User: A helical glutamate, paired with a binder arginine and serine, sits amid the starting site on this plasmid stabilization protein from the Chryseobacterium group.

Target: MAFKIIISDEAKADLEHSYLYYKTKVNKKIADNFFKDFKSSLNTISKNPYFKIWFEDFHGKLMKKYPFLIFYTIDKNAGIIVVSRVFHTSKNPEKYP

Starting nanobody: EVQLVESGGGLVQPGGSLRLSCVGSGRTFNKLSTGWYRQAPGQEPEFLARITVIGSPIYADSVKGRFTISRDLAKSTVYLQMDYLKPEDTAVYYCNAGDLLTMIEAWGQGTQVTVSS

A model of the two together, with the target as the first chain:
Amino acid sequence: MAFKIIISDEAKADLEHSYLYYKTKVNKKIADNFFKDFKSSLNTISKNPYFKIWFEDFHGKLMKKYPFLIFYTIDKNAGIIVVSRVFHTSKNPEKYP
Amino acid sequence: EVQLVESGGGLVQPGGSLRLSCVGSGRTFNKLSTGWYRQAPGQEPEFLARITVIGSPIYADSVKGRFTISRDLAKSTVYLQMDYLKPEDTAVYYCNAGDLLTMIEAWGQGTQVTVSS
Repeated sequence: MAFKIIISDEAKADLEHSYLYYKTKVNKKIADNFFKDFKSSLNTISKNPYFKIWFEDFHGKLMKKYPFLIFYTIDKNAGIIVVSRVFHTSKNPEKYP
Repeated sequence: EVQLVESGGGLVQPGGSLRLSCVGSGRTFNKLSTGWYRQAPGQEPEFLARITVIGSPIYADSVKGRFTISRDLAKSTVYLQMDYLKPEDTAVYYCNAGDLLTMIEAWGQGTQVTVSS
């Protein structure tokens, strides 16, 4: 059973920062591939969301091609996943939500 | 449906300042990321600055330290403060509002900025 994904405003901002970083520092193709990797990772999460819990009830999924973690919470009863943050793996885990 | 109207462009001397305004209309404007781009004749459009839906700014390296983006949610307005202007800043400046996830996008008609002595 696939979960419905909701992206928080904070996660939208995280994505936009990272997308524009790649677009301006590298090129549009690399930025578009970052976003494709993100969408592919969301599809995986929606089908099987029970990846490692990193902090409190936040699960984390490492993106396949890009060094980012997708943090999210699961509402099993509503069948909903809320993506909370999308952070580069170099960030300090203790500062994660 | 989101509509955007830019204002504040004009002629300014090198070293001068201008503040551009982008007034948004429509029920979803304040939930969109809003930014500024410019295009000089014969050039590709250039990203300048963007303010995310949570109010965090993003700047292109070419304008960091000289340009400041801000917003006033009560007025549905996003500003671009441009300081220490150079002739190479001469271009048509466009406001853009959108959402990367849904690919919704709106553009203003543009406002001309000319930096000349």

How should I read its mutants?

Expert: All structures and binding outcomes here are computed, not measured. Numbering is sequential, without an antibody scheme, and that glutamate is target E16. Mutated residues are the binder's, and those they touch are the target's. Each mutant is built on and compared with the current lead, initially the starting nanobody.

User: V53 in CDR2 rests on D9, and L100 in CDR3 on Y19 and F35. Would you expect V53S with L100F to help engagement?

Expert: No, it should hinder engagement greatly. F100 adds L15 and E16, but S53 only grazes D9, and binder R50 stops packing against E16. Those losses may outweigh the ring's extra reach.

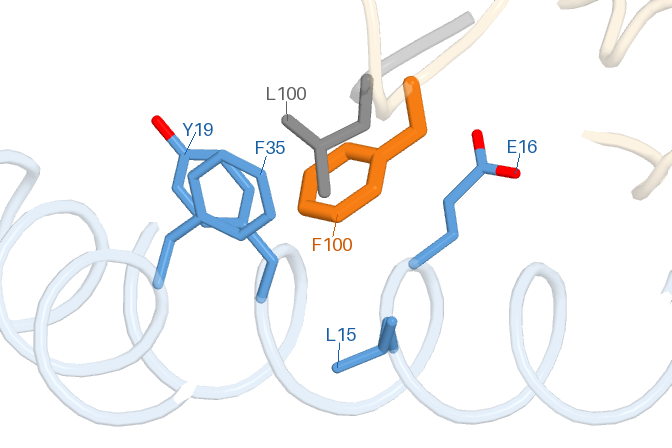
L100F beside target L15, E16, Y19 and F35, with old side chains gray, new ones orange and target residues blue. Dashes in these pictures mark polar contacts in a single prediction; only those that persist from model to model count as bonds in the text.

User: State whether V53S and L100F are favourable alongside I104T, at a CDR3 position without steady contact.

Expert: Unfavourable in the prediction, though less severely. S53 brushes K12, and binder R50 and I58 lose packing on E16. T104 makes no lasting contact, so its apparent softening of the loss is unexplained.

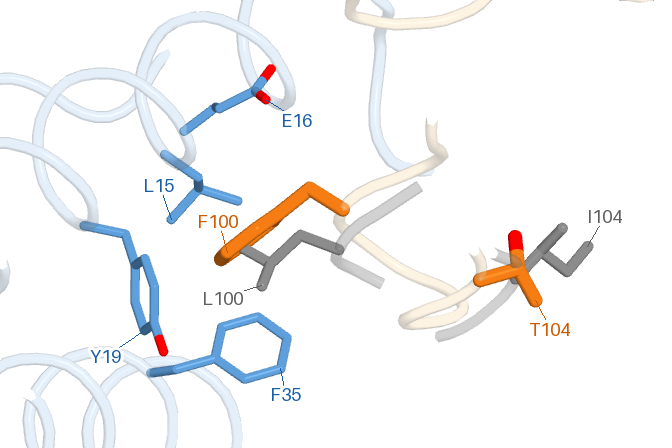
L100F and I104T with target L15, E16, Y19 and F35.

User: In CDR2, I54 lies against D9 and A13, while S56 skims A13 and H17. How do I54H and S56M affect binding strength?

Expert: Predicted strength falls sharply, and no reliable pose emerges. A polar ring and a longer side chain may fit poorly against this helix.

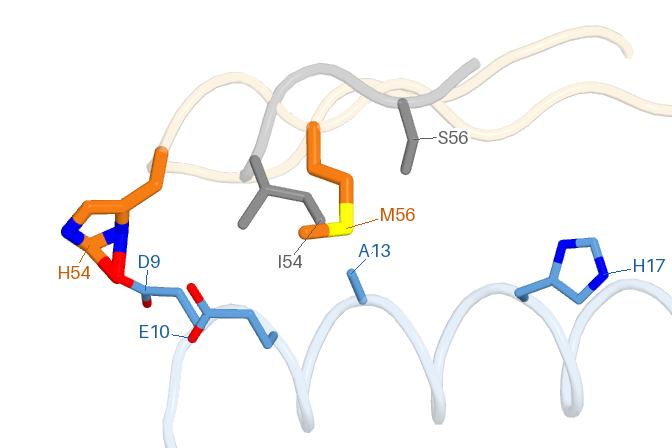
I54H and S56M with target D9, E10, A13 and H17.

User: R50 in CDR2 packs against E16 and L20 and forms a salt bridge with E16; D99 in CDR3 grazes K12. Should R50K with D99Q help?

Expert: No, it should hinder engagement. K50 loses the bridge and scarcely reaches either partner, while Q99 only brushes K12 and E16. Charge alone seems insufficient, perhaps because lysine lacks arginine's reach and broad hydrogen-bonding tip.

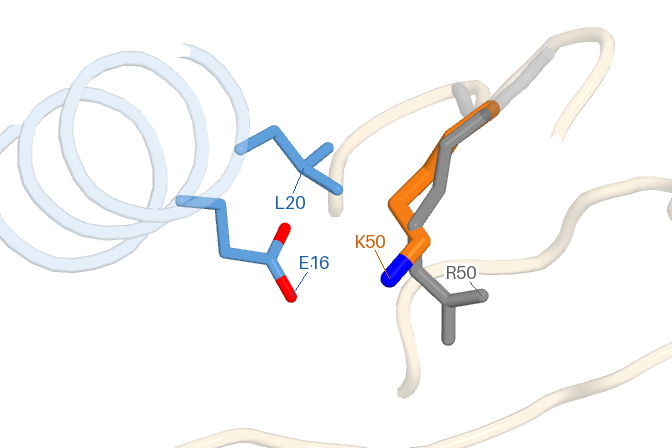
R50K with target E16 and L20.

User: I58 in CDR2 covers E16, H17 and L20, and L101 in CDR3 meets I7, K12 and F35. Are I58R, L101V and R50P, at the E16 bridge, favourable?

Expert: Strongly unfavourable, as modelled, with no dependable pose. Proline cannot form the bridge and may distort the strand, but the three effects cannot be separated.

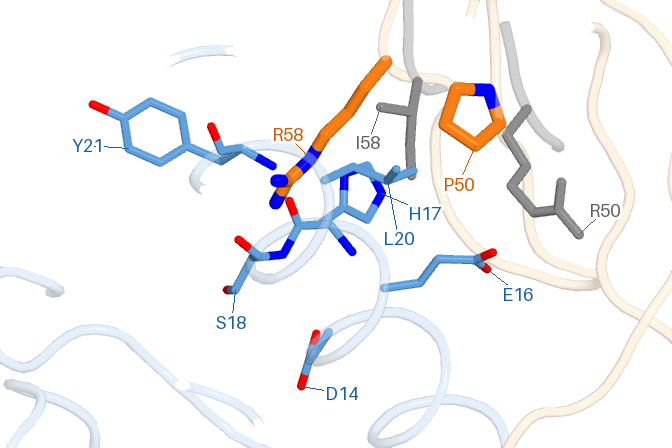
I58R and R50P overlaid on the lead's pose, with target E16, H17, L20 and Y21.

User: What is the impact of I54V and L101G, shortening the residues on D9 and A13 and on I7, K12 and F35?

Expert: Predicted binding weakens. V54 trades A13 for E10, and G101 holds nothing steadily. Binder L100 shifts from Y19 to L15, while binder D99 gains a bridge to K12. That probably cannot repay the lost hydrophobic packing.

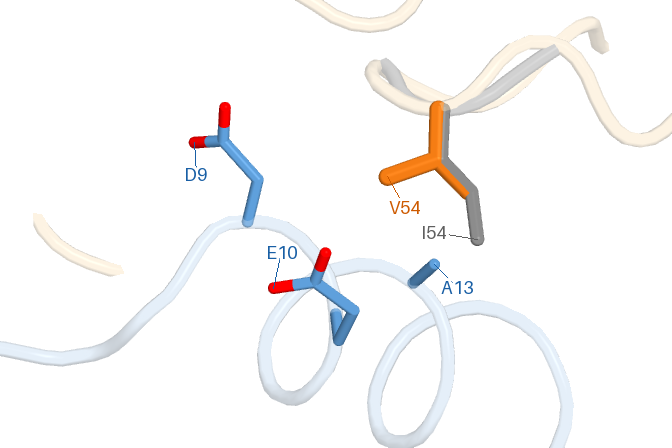
I54V with target D9, E10 and A13.

User: Would R50Y with I58R help, replacing both residues that span E16 and L20?

Expert: No, engagement should suffer. Y50 lies against E16, H17 and L20, and R58 hydrogen-bonds to H17. However, the E16 bridge disappears and binder D99 sits close to E16, so repulsion between the acids may contribute.

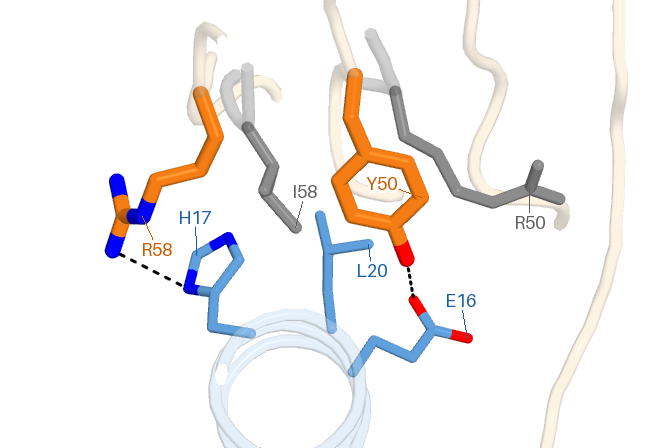
R50Y and I58R with target E16, H17 and L20.

User: Is I58Y with L100F favourable? The isoleucine touches E16, H17 and L20, and the leucine Y19 and F35.

Expert: Favourable by prediction, and this becomes the current lead. Y58 packs against L20 and Y21 and hydrogen-bonds to T24, which the binder's framework F47 now touches too. F100 adds L15. Tyrosine's ring and hydroxyl plausibly suit this partly polar patch, though neither mutation is tested alone.

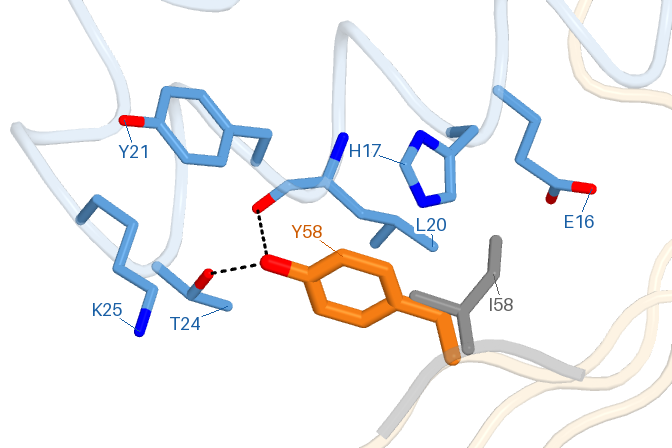
I58Y with target H17, L20, Y21 and T24.

User: T52 in CDR2 sits on A13, and L101 on I7, K12 and F35. Identify the impact of T52S with L101I.

Expert: Computed binding strength increases, and both mutations carry forward. S52 keeps A13, while I101 keeps I7 and K12 but loses F35. The contacts offer no clear reason for the gain.

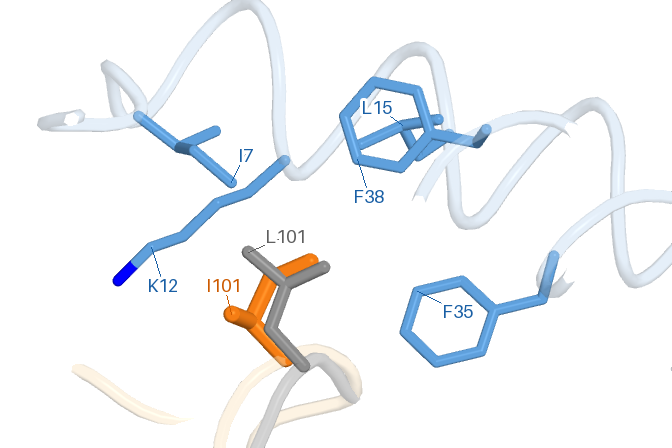
L101I with target I7, K12, L15 and F35.

User: In the current lead, Y58 touches H17, L20 and Y21 and bonds to T24, while D99 bridges to K12. Should Y58L with D99Q help?

Expert: No, it should hurt badly, leaving the pose uncertain. Leucine has no hydroxyl for T24 and glutamine no charge for K12, so either loss could matter.

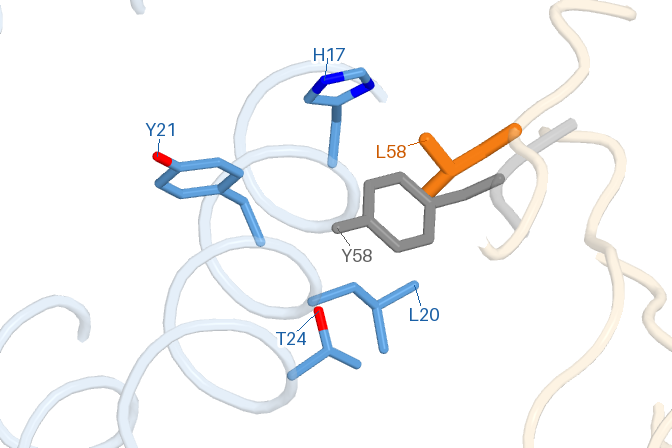
Y58L with target H17, L20, Y21 and T24.

User: S33 in CDR1 hydrogen-bonds to E16, and I54 rests on D9 and A13. Are S33E and I54Y favourable?

Expert: Very unfavourable in the model. The binder adopts a different pose, with E33 bridging to K12 and Y54 lacking stable contact. An acid facing E16 would probably be repelled, and the tyrosine may be too bulky.

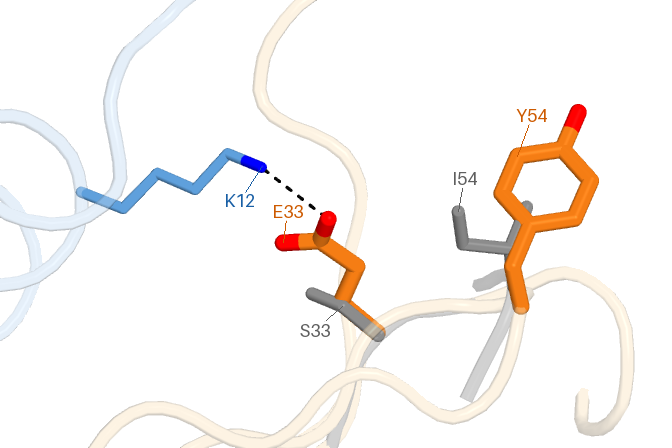
I54Y and S33E with target K12, the earlier binder overlaid on the new pose.

User: F100 contacts L15, Y19 and F35, while its CDR3 neighbours T102 and M103 have no steady partners. What do F100L, T102S and M103G do?

Expert: Predicted strength increases, making this the current lead. L100 keeps all three partners, so a ring seems unnecessary. Binder I101 trades K12 for L15, and the bridge from binder D99 to K12 goes. S102 and G103 still hold nothing, but may let the loop settle differently.

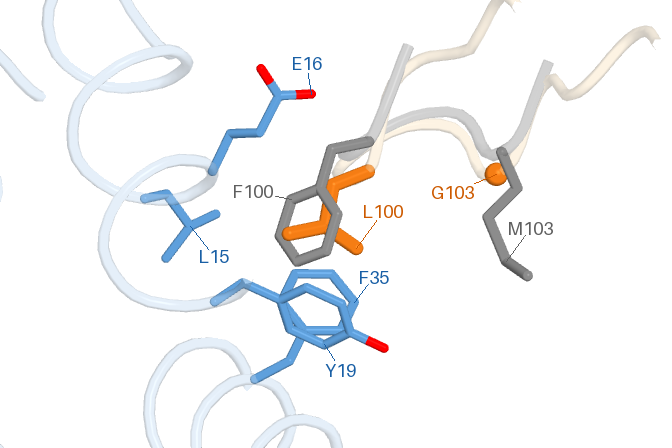
F100L and M103G with target L15, E16, Y19 and F35.

User: I54 now touches D9, E10 and A13, and Y58 still spans H17 to T24. Would I54F with Y58K help?

Expert: No, engagement should drop steeply, and no convincing pose appears. Phenylalanine may crowd the helix, while lysine gives up tyrosine's flat packing surface.

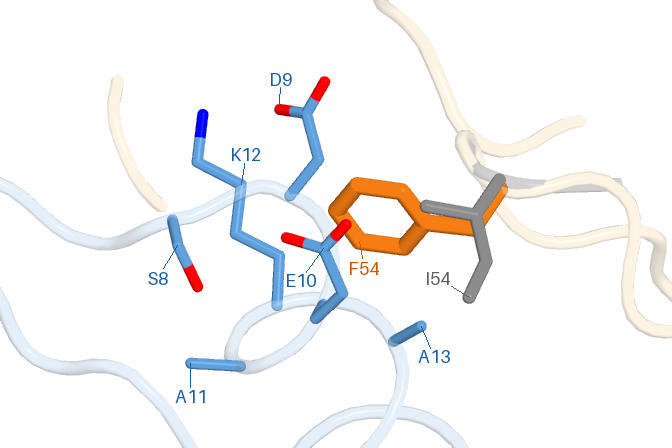
I54F overlaid on the lead's pose, with target D9, E10, K12 and A13.

User: At those same contacts, is I54L with Y58I favourable?

Expert: It is predicted to be unfavourable. L54 keeps D9 and E10 but loses A13, as does binder S52. I58 retains only H17. Both side chains are hydrophobic, which suggests that shape and the T24 bond matter too.

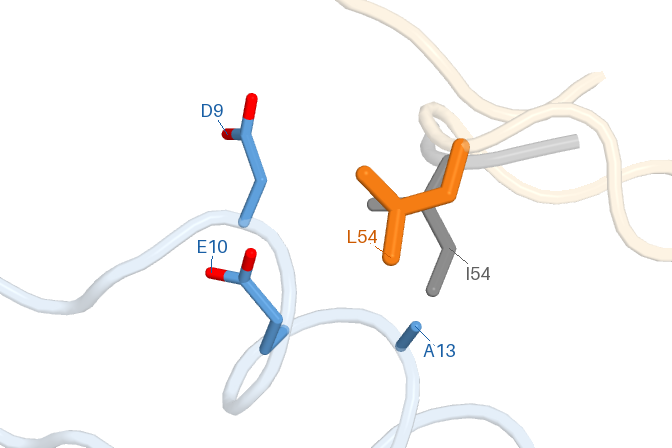
I54L with target D9, E10 and A13.

User: S33 bonds to E16, and I101 nestles against I7, L15 and F35. Identify the impact of S33V with I101E.

Expert: Expected binding strength decreases greatly, with no trustworthy pose. Valine cannot supply serine's hydrogen bond, and glutamate brings charge to a hydrophobic patch. Both are probably costly.

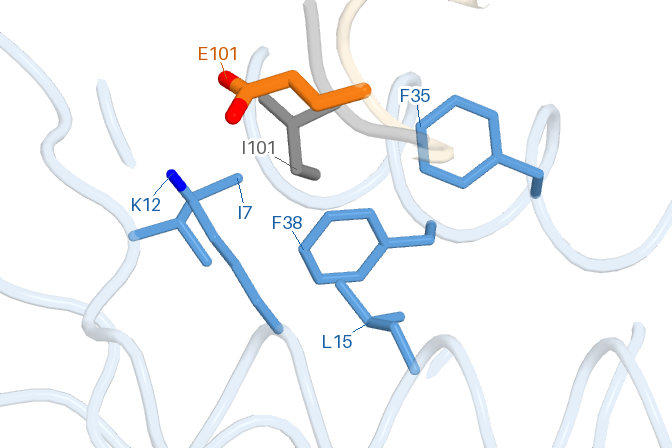
I101E with target I7, K12, L15 and F35.

User: Should Y58R with L100H help, changing the residue on H17, L20, Y21 and T24 and the one on L15, Y19 and F35?

Expert: No, it should hinder engagement severely, and the placement is unresolved. Arginine may match tyrosine's patch poorly, and histidine may be too polar for leucine's.

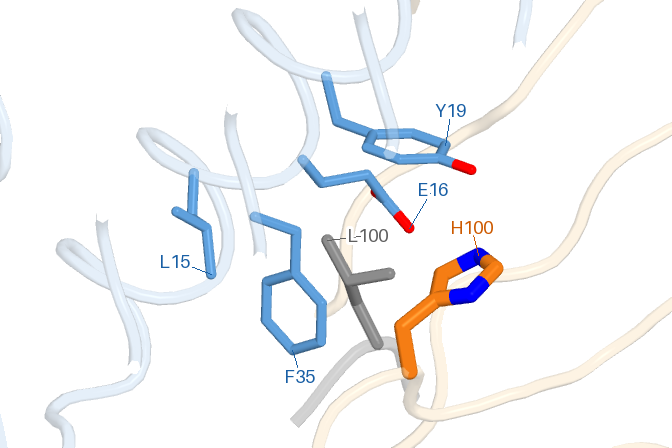
L100H overlaid on the lead's pose, with target L15, E16, Y19 and F35.

User: Which design ranks highest overall?

Expert: The one carrying T52S, I58Y, L101I, T102S and M103G, with leucine restored at 100. It is predicted to bind far better than the start, through a confidently modelled interface.

Final nanobody: EVQLVESGGGLVQPGGSLRLSCVGSGRTFNKLSTGWYRQAPGQEPEFLARISVIGSPYYADSVKGRFTISRDLAKSTVYLQMDYLKPEDTAVYYCNAGDLISGIEAWGQGTQVTVSS

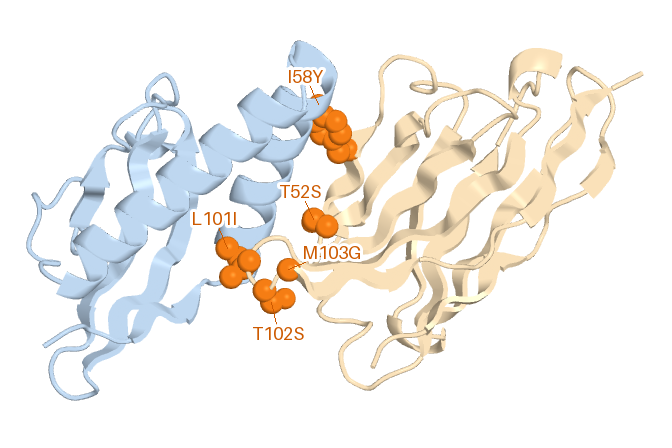
The final complex, target pale blue and binder pale orange, with side chains that differ from the start as orange spheres.

User: What does this target want from a binder?

Expert: The predictions favour meeting target E16 with a salt bridge from binder R50 and a hydrogen bond from binder S33. They favour hydrophobic binder L100 and I101 over target I7, L15, Y19 and F35, and binder Y58 along target H17, L20 and Y21, its hydroxyl reaching T24. Compact binder S52, V53 and I54 cover target D9, E10 and A13. Around the edges, binder F47 rests on target L20 and T24, while binder K31 and D61 pair with target D9 and K25.

The predictions argue against replacing binder R50 or S33, putting rings at 54, using charged or aliphatic residues in place of Y58, or placing glycine or glutamate at 101. Because every mutant combines mutations, each individual preference remains an inference.